# Editing a minibinder against a Digenea bromodomain-containing protein

Target, a bromodomain-containing protein from Digenea (possibly one domain of it): MATSRADITEVQLGRELLEALLSRANSHLTYLFMDEIDPEALGLRDYRKVVKEPMWLNKMIEKFSDGTYQNIREFVCDFRLMLLNCYRYNGVSSRIGRSAEKLELLFEQKLQLMSP

Starting minibinder: MSKGEKAKKYRKKIEKILEKLKNSDGEGLEIILELAEVMAEAGEDAKEPLKEVKKFVFKFFFTNDDDEALEHKKEIIKELEEAIKELKELEKEN

Co-folded model of the target and the binder:
């Protein structure tokens, strides 16, 4: 739960940012990050060893819906964690890493536009 | 839309993508991104027919080996053919 009126507004702004990212125009990027990775199904070695705190877009949607986020910073940390997990496991120059970089650029541009 | 009408809609979109992939040179990255858009649109309406397609799309993106990416493209093509068969069966279920 948010702890102040400013926090409540910040949480709503974070939700709006996520909704904008999830627009149909971006689905070619966001599709890859919607759900929890199943390392066994994908044949990914050492995924759980490298990625200690998995994160994905549907989990962030749930955290907005159930009131887990107290401010926008918590959401931003989760979004960046999701991308960082991808870079740590796959590398920035991998196919999915390049998609993550495009998604990161879009995210950071939208976040910057929300700044006073 | 009925369940059968939705299945027909996504089958037609997937057939177009399949033809593009079969006729493409190389990995077909832009076509596979288009496939991801269709799969996102379909969501739960085509989840089971597209389950194996999704697996190989993710394998395609998770590999750094160009030869593996080309193999996953072939696997995507095969699974799209199977998904089309499954969607045709769903079209009969109004």
């Amino acid at each position: 739960m948010a702890t102040s009126r400013a926090d409540i507004t910040e949480v709503q702004l974070g939700r709006e940012l996520l909704e904008a990212l999830l627009s149909r125009a971006n689905s070619h990027l966001t599709y890859l990050f919607m759900d929890e990775i199943d390392p066994e199904a994908l044949g990914l070695r050492d995924y759980r060893k490298v990625v200690k705190e998995p994160m994905w877009l549907n989990k962030m949607i749930e955290k907005f819906s159930d009131g887990t986020y107290q401010n926008i910073r918590e959401f931003v940390c989760d979004f960046r964690l999701m991308l960082l997990n991808c870079y740590r496991y796959n590398g920035v120059s991998s196919r999915i890493g390049r998609s993550a970089e495009k998604l990161e650029l879009l995210f950071e541009q939208k976040l910057q536009l929300m700044s006073p | 839309m009925s369940k059968g009408e939705k299945a027909k809609k996504y089958r037609k979109k997937i057939e177009k993508i399949l033809e593009k992939l079969k006729n493409s040179d190389g990995e077909g990255l832009e076509i596979i991104l288009e496939l991801a858009e269709v799969m996102a649109e379909a969501g739960e309406d085509a989840k089971e027919p597209l389950k194996e397609v999704k697996k190989f799309v993710f394998k395609f993106f998770f590999t750094n080996d160009d030869d593996e990416a080309l193999e996953h493209k072939k696997e995507i093509i095969k699974e799209l053919e199977e998904a089309i068969k499954e969607l045709k069966e769903l079209e009969k279920e109004n």

All structures here were computed, and every gain, loss or tie is likewise an estimate rather than a measurement.

## The end of binder helix 3

Round 1 made F61M, and predicted binding improved. Like the phenylalanine, the methionine lay against target L32, R95 and I96 and kept a backbone hydrogen bond with I96. A flexible side chain may fit there more comfortably, but the unchanged contacts do not explain the gain. This design became the parent.

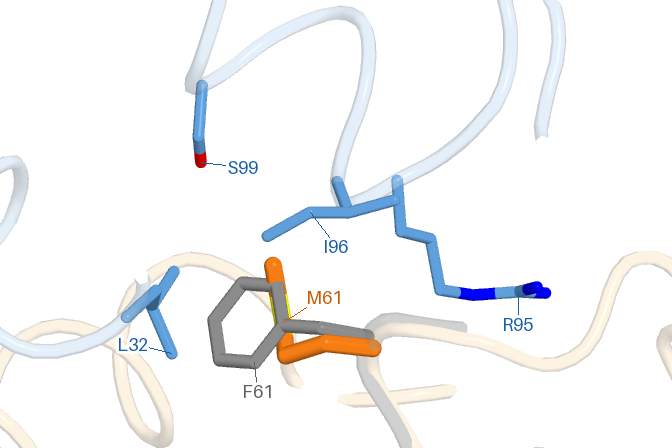
F61M near target L32, R95, I96 and S99, with the old side chain gray, the new one orange and target residues blue. These views use one predicted model apiece and draw its polar contacts as dashes; the text follows the consensus of the predictions, so the two can differ.

Round 2 tried F62M next door, leaving predicted binding unchanged. The ring had reached target I37, L42, L44, N90 and I96, whereas methionine kept only L44, N90 and I96. This largely hydrophobic pocket apparently tolerated a slimmer occupant. The parent stayed.

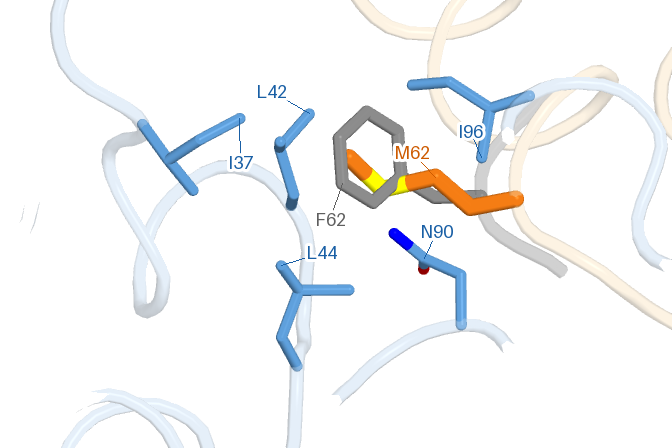
F62M among target I37, L42, L44, N90 and I96.

## Binder helix 2 and the surface around target Y31

In round 3, A40Q underperformed the parent in silico. The alanine had rested on target Y31; glutamine also reached S27 and hydrogen-bonded to the Y31 backbone. Despite those additions it was dropped, perhaps because a long polar side chain crowded this close approach and was costly to strip of water.

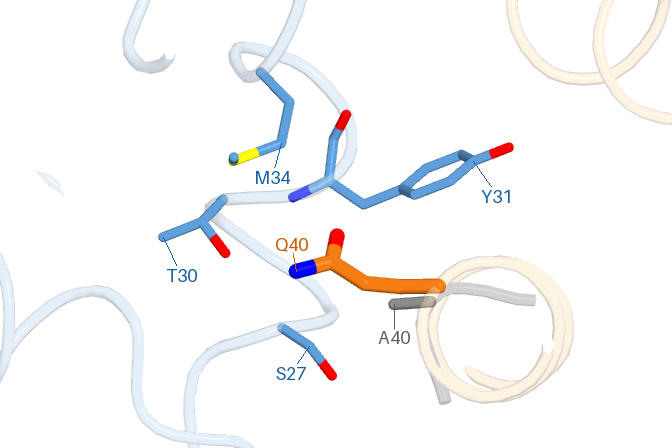
A40Q beside target S27, T30, Y31 and M34.

Round 4 combined E37G/K55I and outperformed the parent in silico. Glycine gave up the glutamate's contact with target H28, while position 55, on helix 3, only grazed target L42 before and after. Elsewhere, binder E27 and L29 settled against target R95, and binder E30 formed a salt bridge with target K102. The binder may have shifted slightly, though neither edit can be credited alone. Both were carried forward.

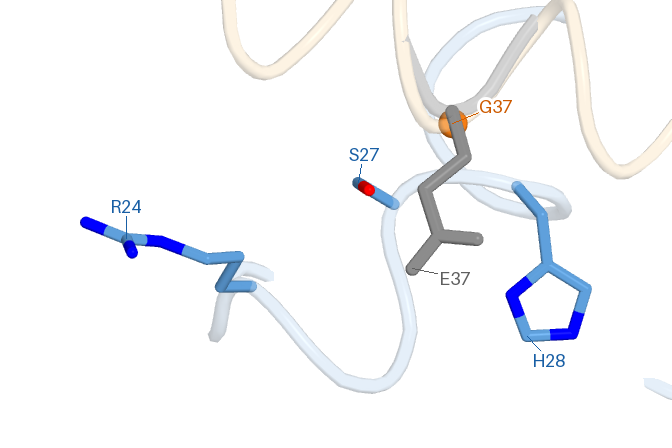
E37G opposite target R24, S27 and H28.

With A36I/F58T in round 5, predicted binding held level. Isoleucine added target H28 to the alanine's contact with Y31, while threonine, on helix 3, kept target L42 but lost the ring's contacts with Y31 and L32. A gain may have offset a loss, and neither edit was kept.

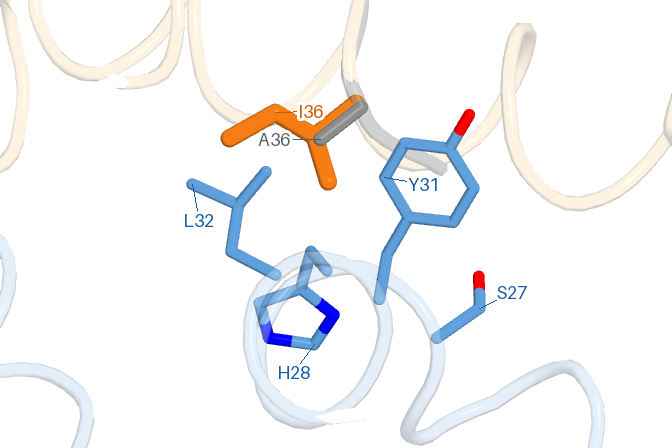
A36I beside target S27, H28, Y31 and L32.

Round 6, A36E/A69E, sharply reduced predicted binding. Binder E36 lay against target Y31 and L32, and E69, on helix 4, added a salt bridge to target R95. Binder F58 and F62 lost contact with target Y31 and L42, respectively. Burying a carboxylate against aromatic and aliphatic groups is a plausible cost, but the edits were not separated. Both were discarded.

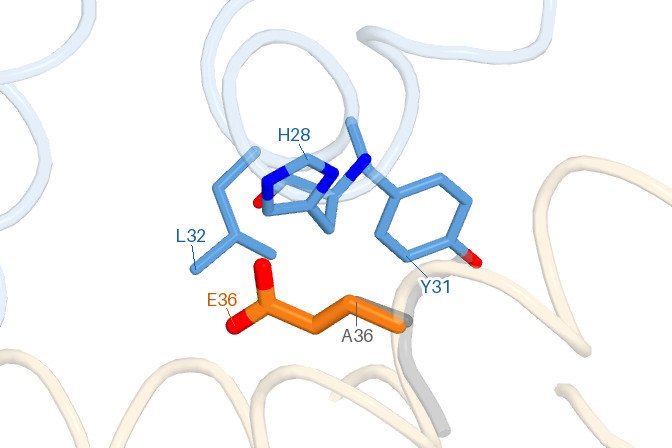
A36E against target H28, Y31 and L32.

## The pocket between target I37 and I96

Round 7 returned to F62M, now on the parent carrying G37 and I55, and predicted binding was again unchanged. Methionine lost target I37 and L42 but reached Y89, while binder F58 moved from target Y31 to I37. The neighboring ring seemed able to cover some of the vacated surface. The parent was retained.

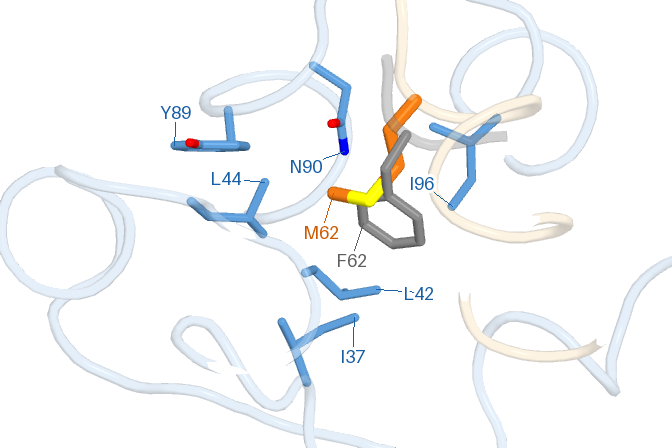
F62M among target I37, L42, L44, Y89, N90 and I96.

Round 8 brought A36L/G37E/M61F/F62R, which underperformed in silico and was set aside. Leucine broadened position 36's contacts to target H28, Y31 and L32. Binder E37 regained target H28, and F61 had the same partners as methionine. Arginine lost target N90 and placed a charge among I37, L42, L44 and I96. That charge may have been costly, but the round also reversed edits from both earlier improvements.

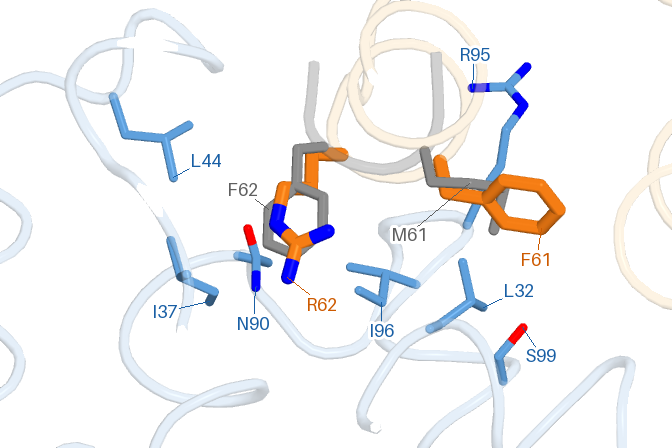
F62R and M61F near target L32, I37, L44, N90, R95, I96 and S99.

## The edge at target Y31, D35 and L42

For M39R/K54E in round 9, predicted binding was about the same. Arginine leaned on target Y31 as methionine had. Glutamate lost the lysine's salt bridge with target D35, but stayed against Y31 and hydrogen-bonded to it. Covering the tyrosine may matter more here than charge. Neither edit was adopted.

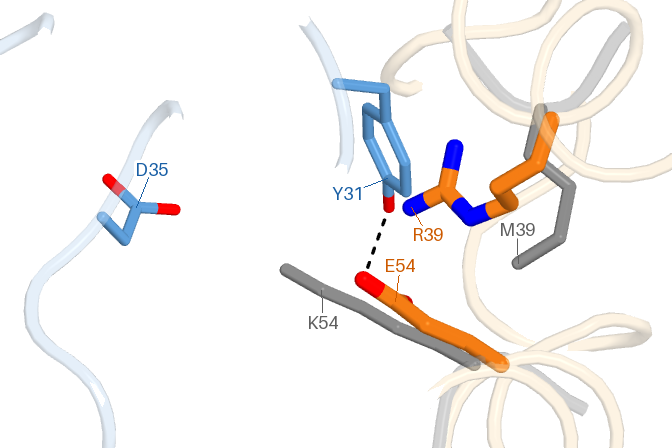
K54E and M39R near target Y31 and D35.

Predicted binding fell in round 10, with E30V/K54M. Valine lost the salt bridge to target K102 and found no stable partner; methionine lost the bridge to D35 and only brushed Y31. Binder E27, L29 and A69 also lost their close fit against target R95. Unlike in round 9, position 54 no longer covered Y31, which may have contributed. The pair was rejected.

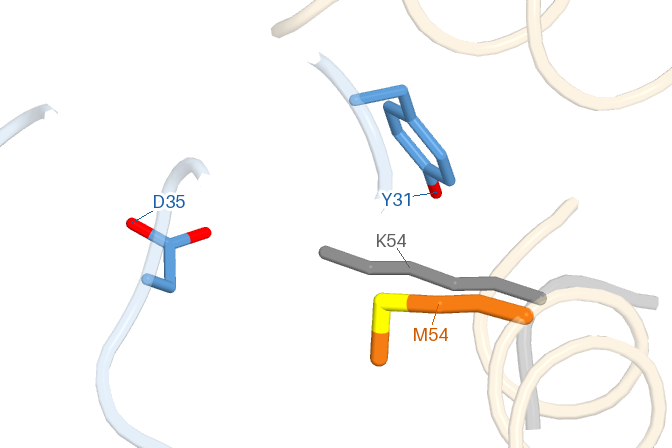
K54M near target Y31 and D35.

Round 11 tested K59Q alone, with no real change in predicted binding. The lysine had lain along target L42, whereas glutamine only skimmed A41 and L42. Binder K54's salt bridge with target D35 also disappeared, suggesting that neither interaction was essential. The parent stood.

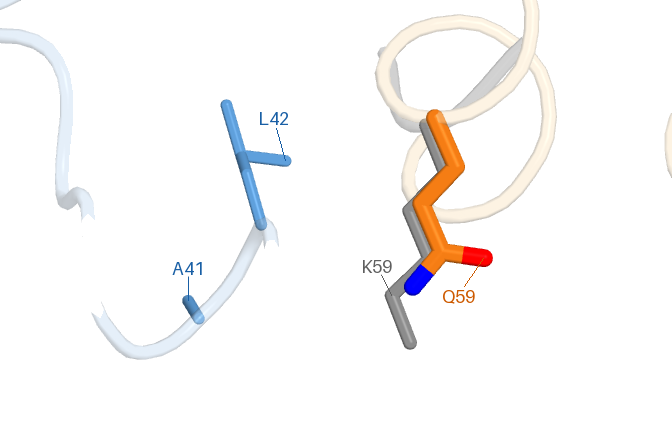
K59Q beside target A41 and L42.

## The binder's first helix and loop, and the central contacts

In round 12, D25E/E27P/F58V/F62M underperformed the parent by a wide margin in silico. Position 25 had no lasting target contact either way. Proline removed E27's salt bridges with target R95 and R98, valine lost target Y31 and L32, and methionine lost target I37. F62M alone had been neutral, so the loss may reflect a constrained loop, or shrinking positions 58 and 62 together. None of these edits was retained.

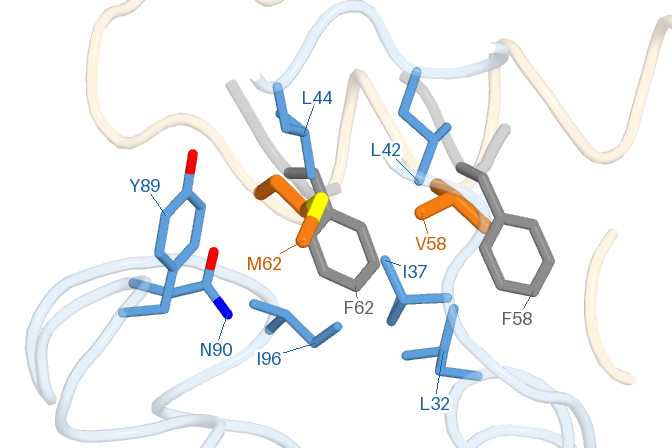
F62M and F58V among target L32, I37, L42, L44, Y89, N90 and I96.

Round 13, K9M, left predicted binding where it was. Neither side chain at this helix 1 position made a persistent contact with the target, consistent with the lack of effect. The lysine stayed.

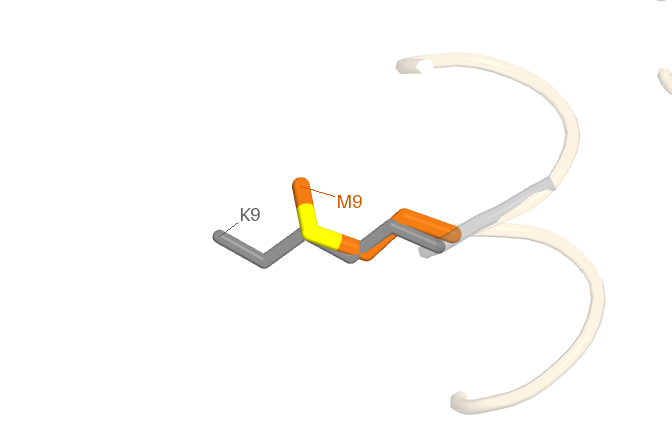
K9M, with no target residue close enough to be drawn.

E27L/G37S matched the parent in silico in round 14. Leucine gave up the salt bridges with target R95 and R98, while serine, unlike glycine, hydrogen-bonded to target S27 and the H28 backbone. Either these changes balanced or neither mattered much. The parent was kept.

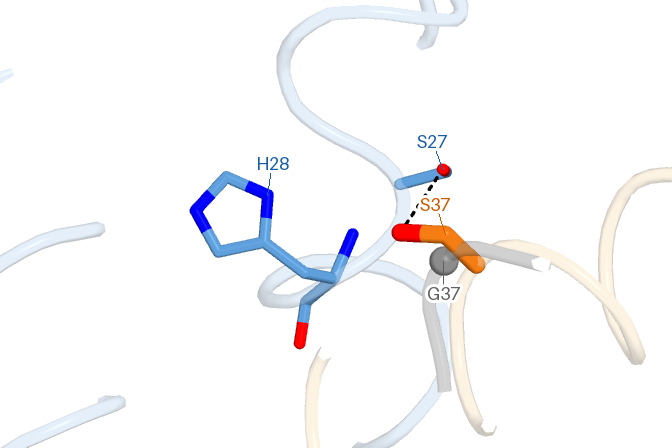
G37S beside target S27 and H28.

Round 15 paired E27Q/F62Y, and predicted binding was unchanged. Glutamine replaced the salt bridges with a hydrogen bond to target R95. Tyrosine kept the phenylalanine's partners except target L42, so the pocket appeared to accept an added hydroxyl. Together with round 14, this suggests that position 27 need not be charged. Neither edit went forward.

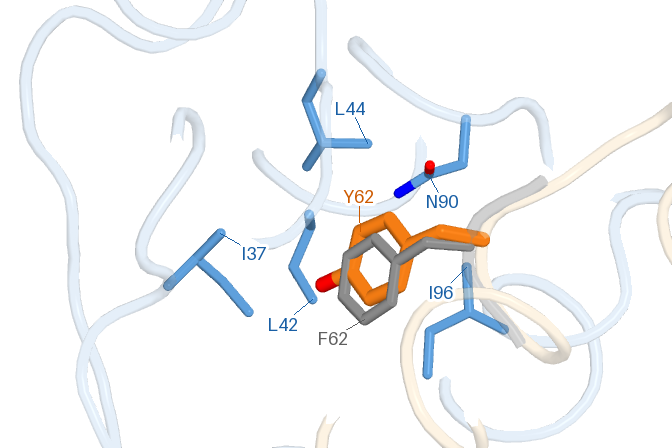
F62Y among target I37, L42, L44, N90 and I96.

Round 16 made A36I/A40G/F62M/N64L, and predicted binding improved. Isoleucine extended from target Y31 to H28 and L32, while glycine only grazed S27 and Y31. Methionine traded target I37 and L42 for Y89. Leucine, in the loop after helix 3, rested on target S94, which asparagine had scarcely reached. Binder I55, V57 and F58 also gained contacts with target L42, L32 and I37, respectively. Broader nonpolar contact may explain the gain, though no single edit can claim it. This design became the parent.

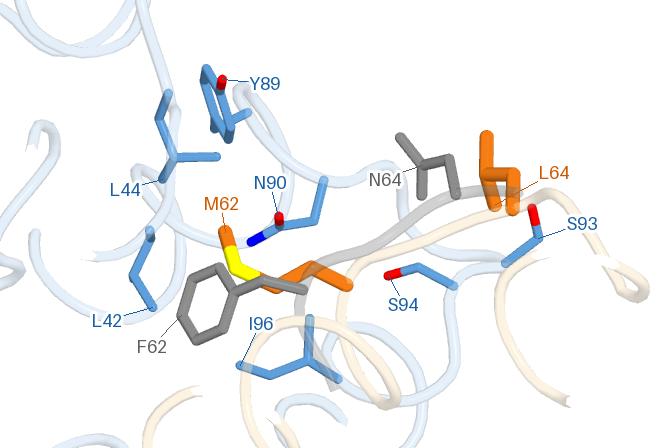
F62M and N64L near target L42, L44, Y89, N90, S93, S94 and I96.

## The whole interface

The best design came from round 16 and carried A36I/E37G/A40G/K55I/F61M/F62M/N64L. It far outperformed the starting design in silico, and its interface was predicted with confidence.

Its sequence: MSKGEKAKKYRKKIEKILEKLKNSDGEGLEIILELIGVMGEAGEDAKEPLKEVKIFVFKFMMTLDDDEALEHKKEIIKELEEAIKELKELEKEN

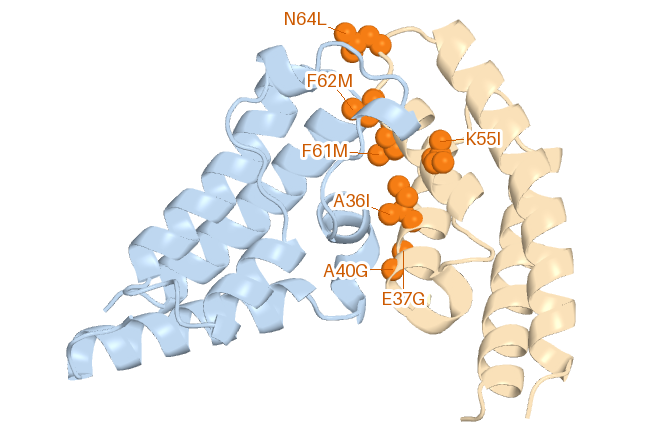
The final complex, with the target pale blue, the binder pale orange and side chains that differ from the start as orange spheres.

The predictions favor a hydrophobic center on binder helix 3. Binder F58 covered target L32, I37, L42 and I96, supported by I55 and V57. Methionine at 61, the only edit to improve predicted binding by itself, lay against target L32, R95 and I96 and made backbone hydrogen bonds with R95 and I96. Position 62 accepted phenylalanine, methionine or, in a paired edit, tyrosine. Just beyond it, binder L64 met target S94.

On binder helix 2, the predictions favor a nonpolar side chain such as isoleucine at 36 and small residues at 37 and 40, although the evidence for 36 and 37 came from combined edits. Positions 39 and 54 appear to suit long side chains that stay against target Y31. In the best design, target R95 was surrounded by binder E27, L29, F60, T63 and D66, yet the salt bridges from positions 27, 30 and 54 could each be lost without reducing predicted binding.

The clearest thing to avoid is glutamine at binder position 40. With less certainty, because other edits came with them, the predictions also argue against charges at 36 or 62, proline at 27, and shrinking 58 and 62 together. Overall they favor close nonpolar fit over additional salt bridges or side-chain hydrogen bonds.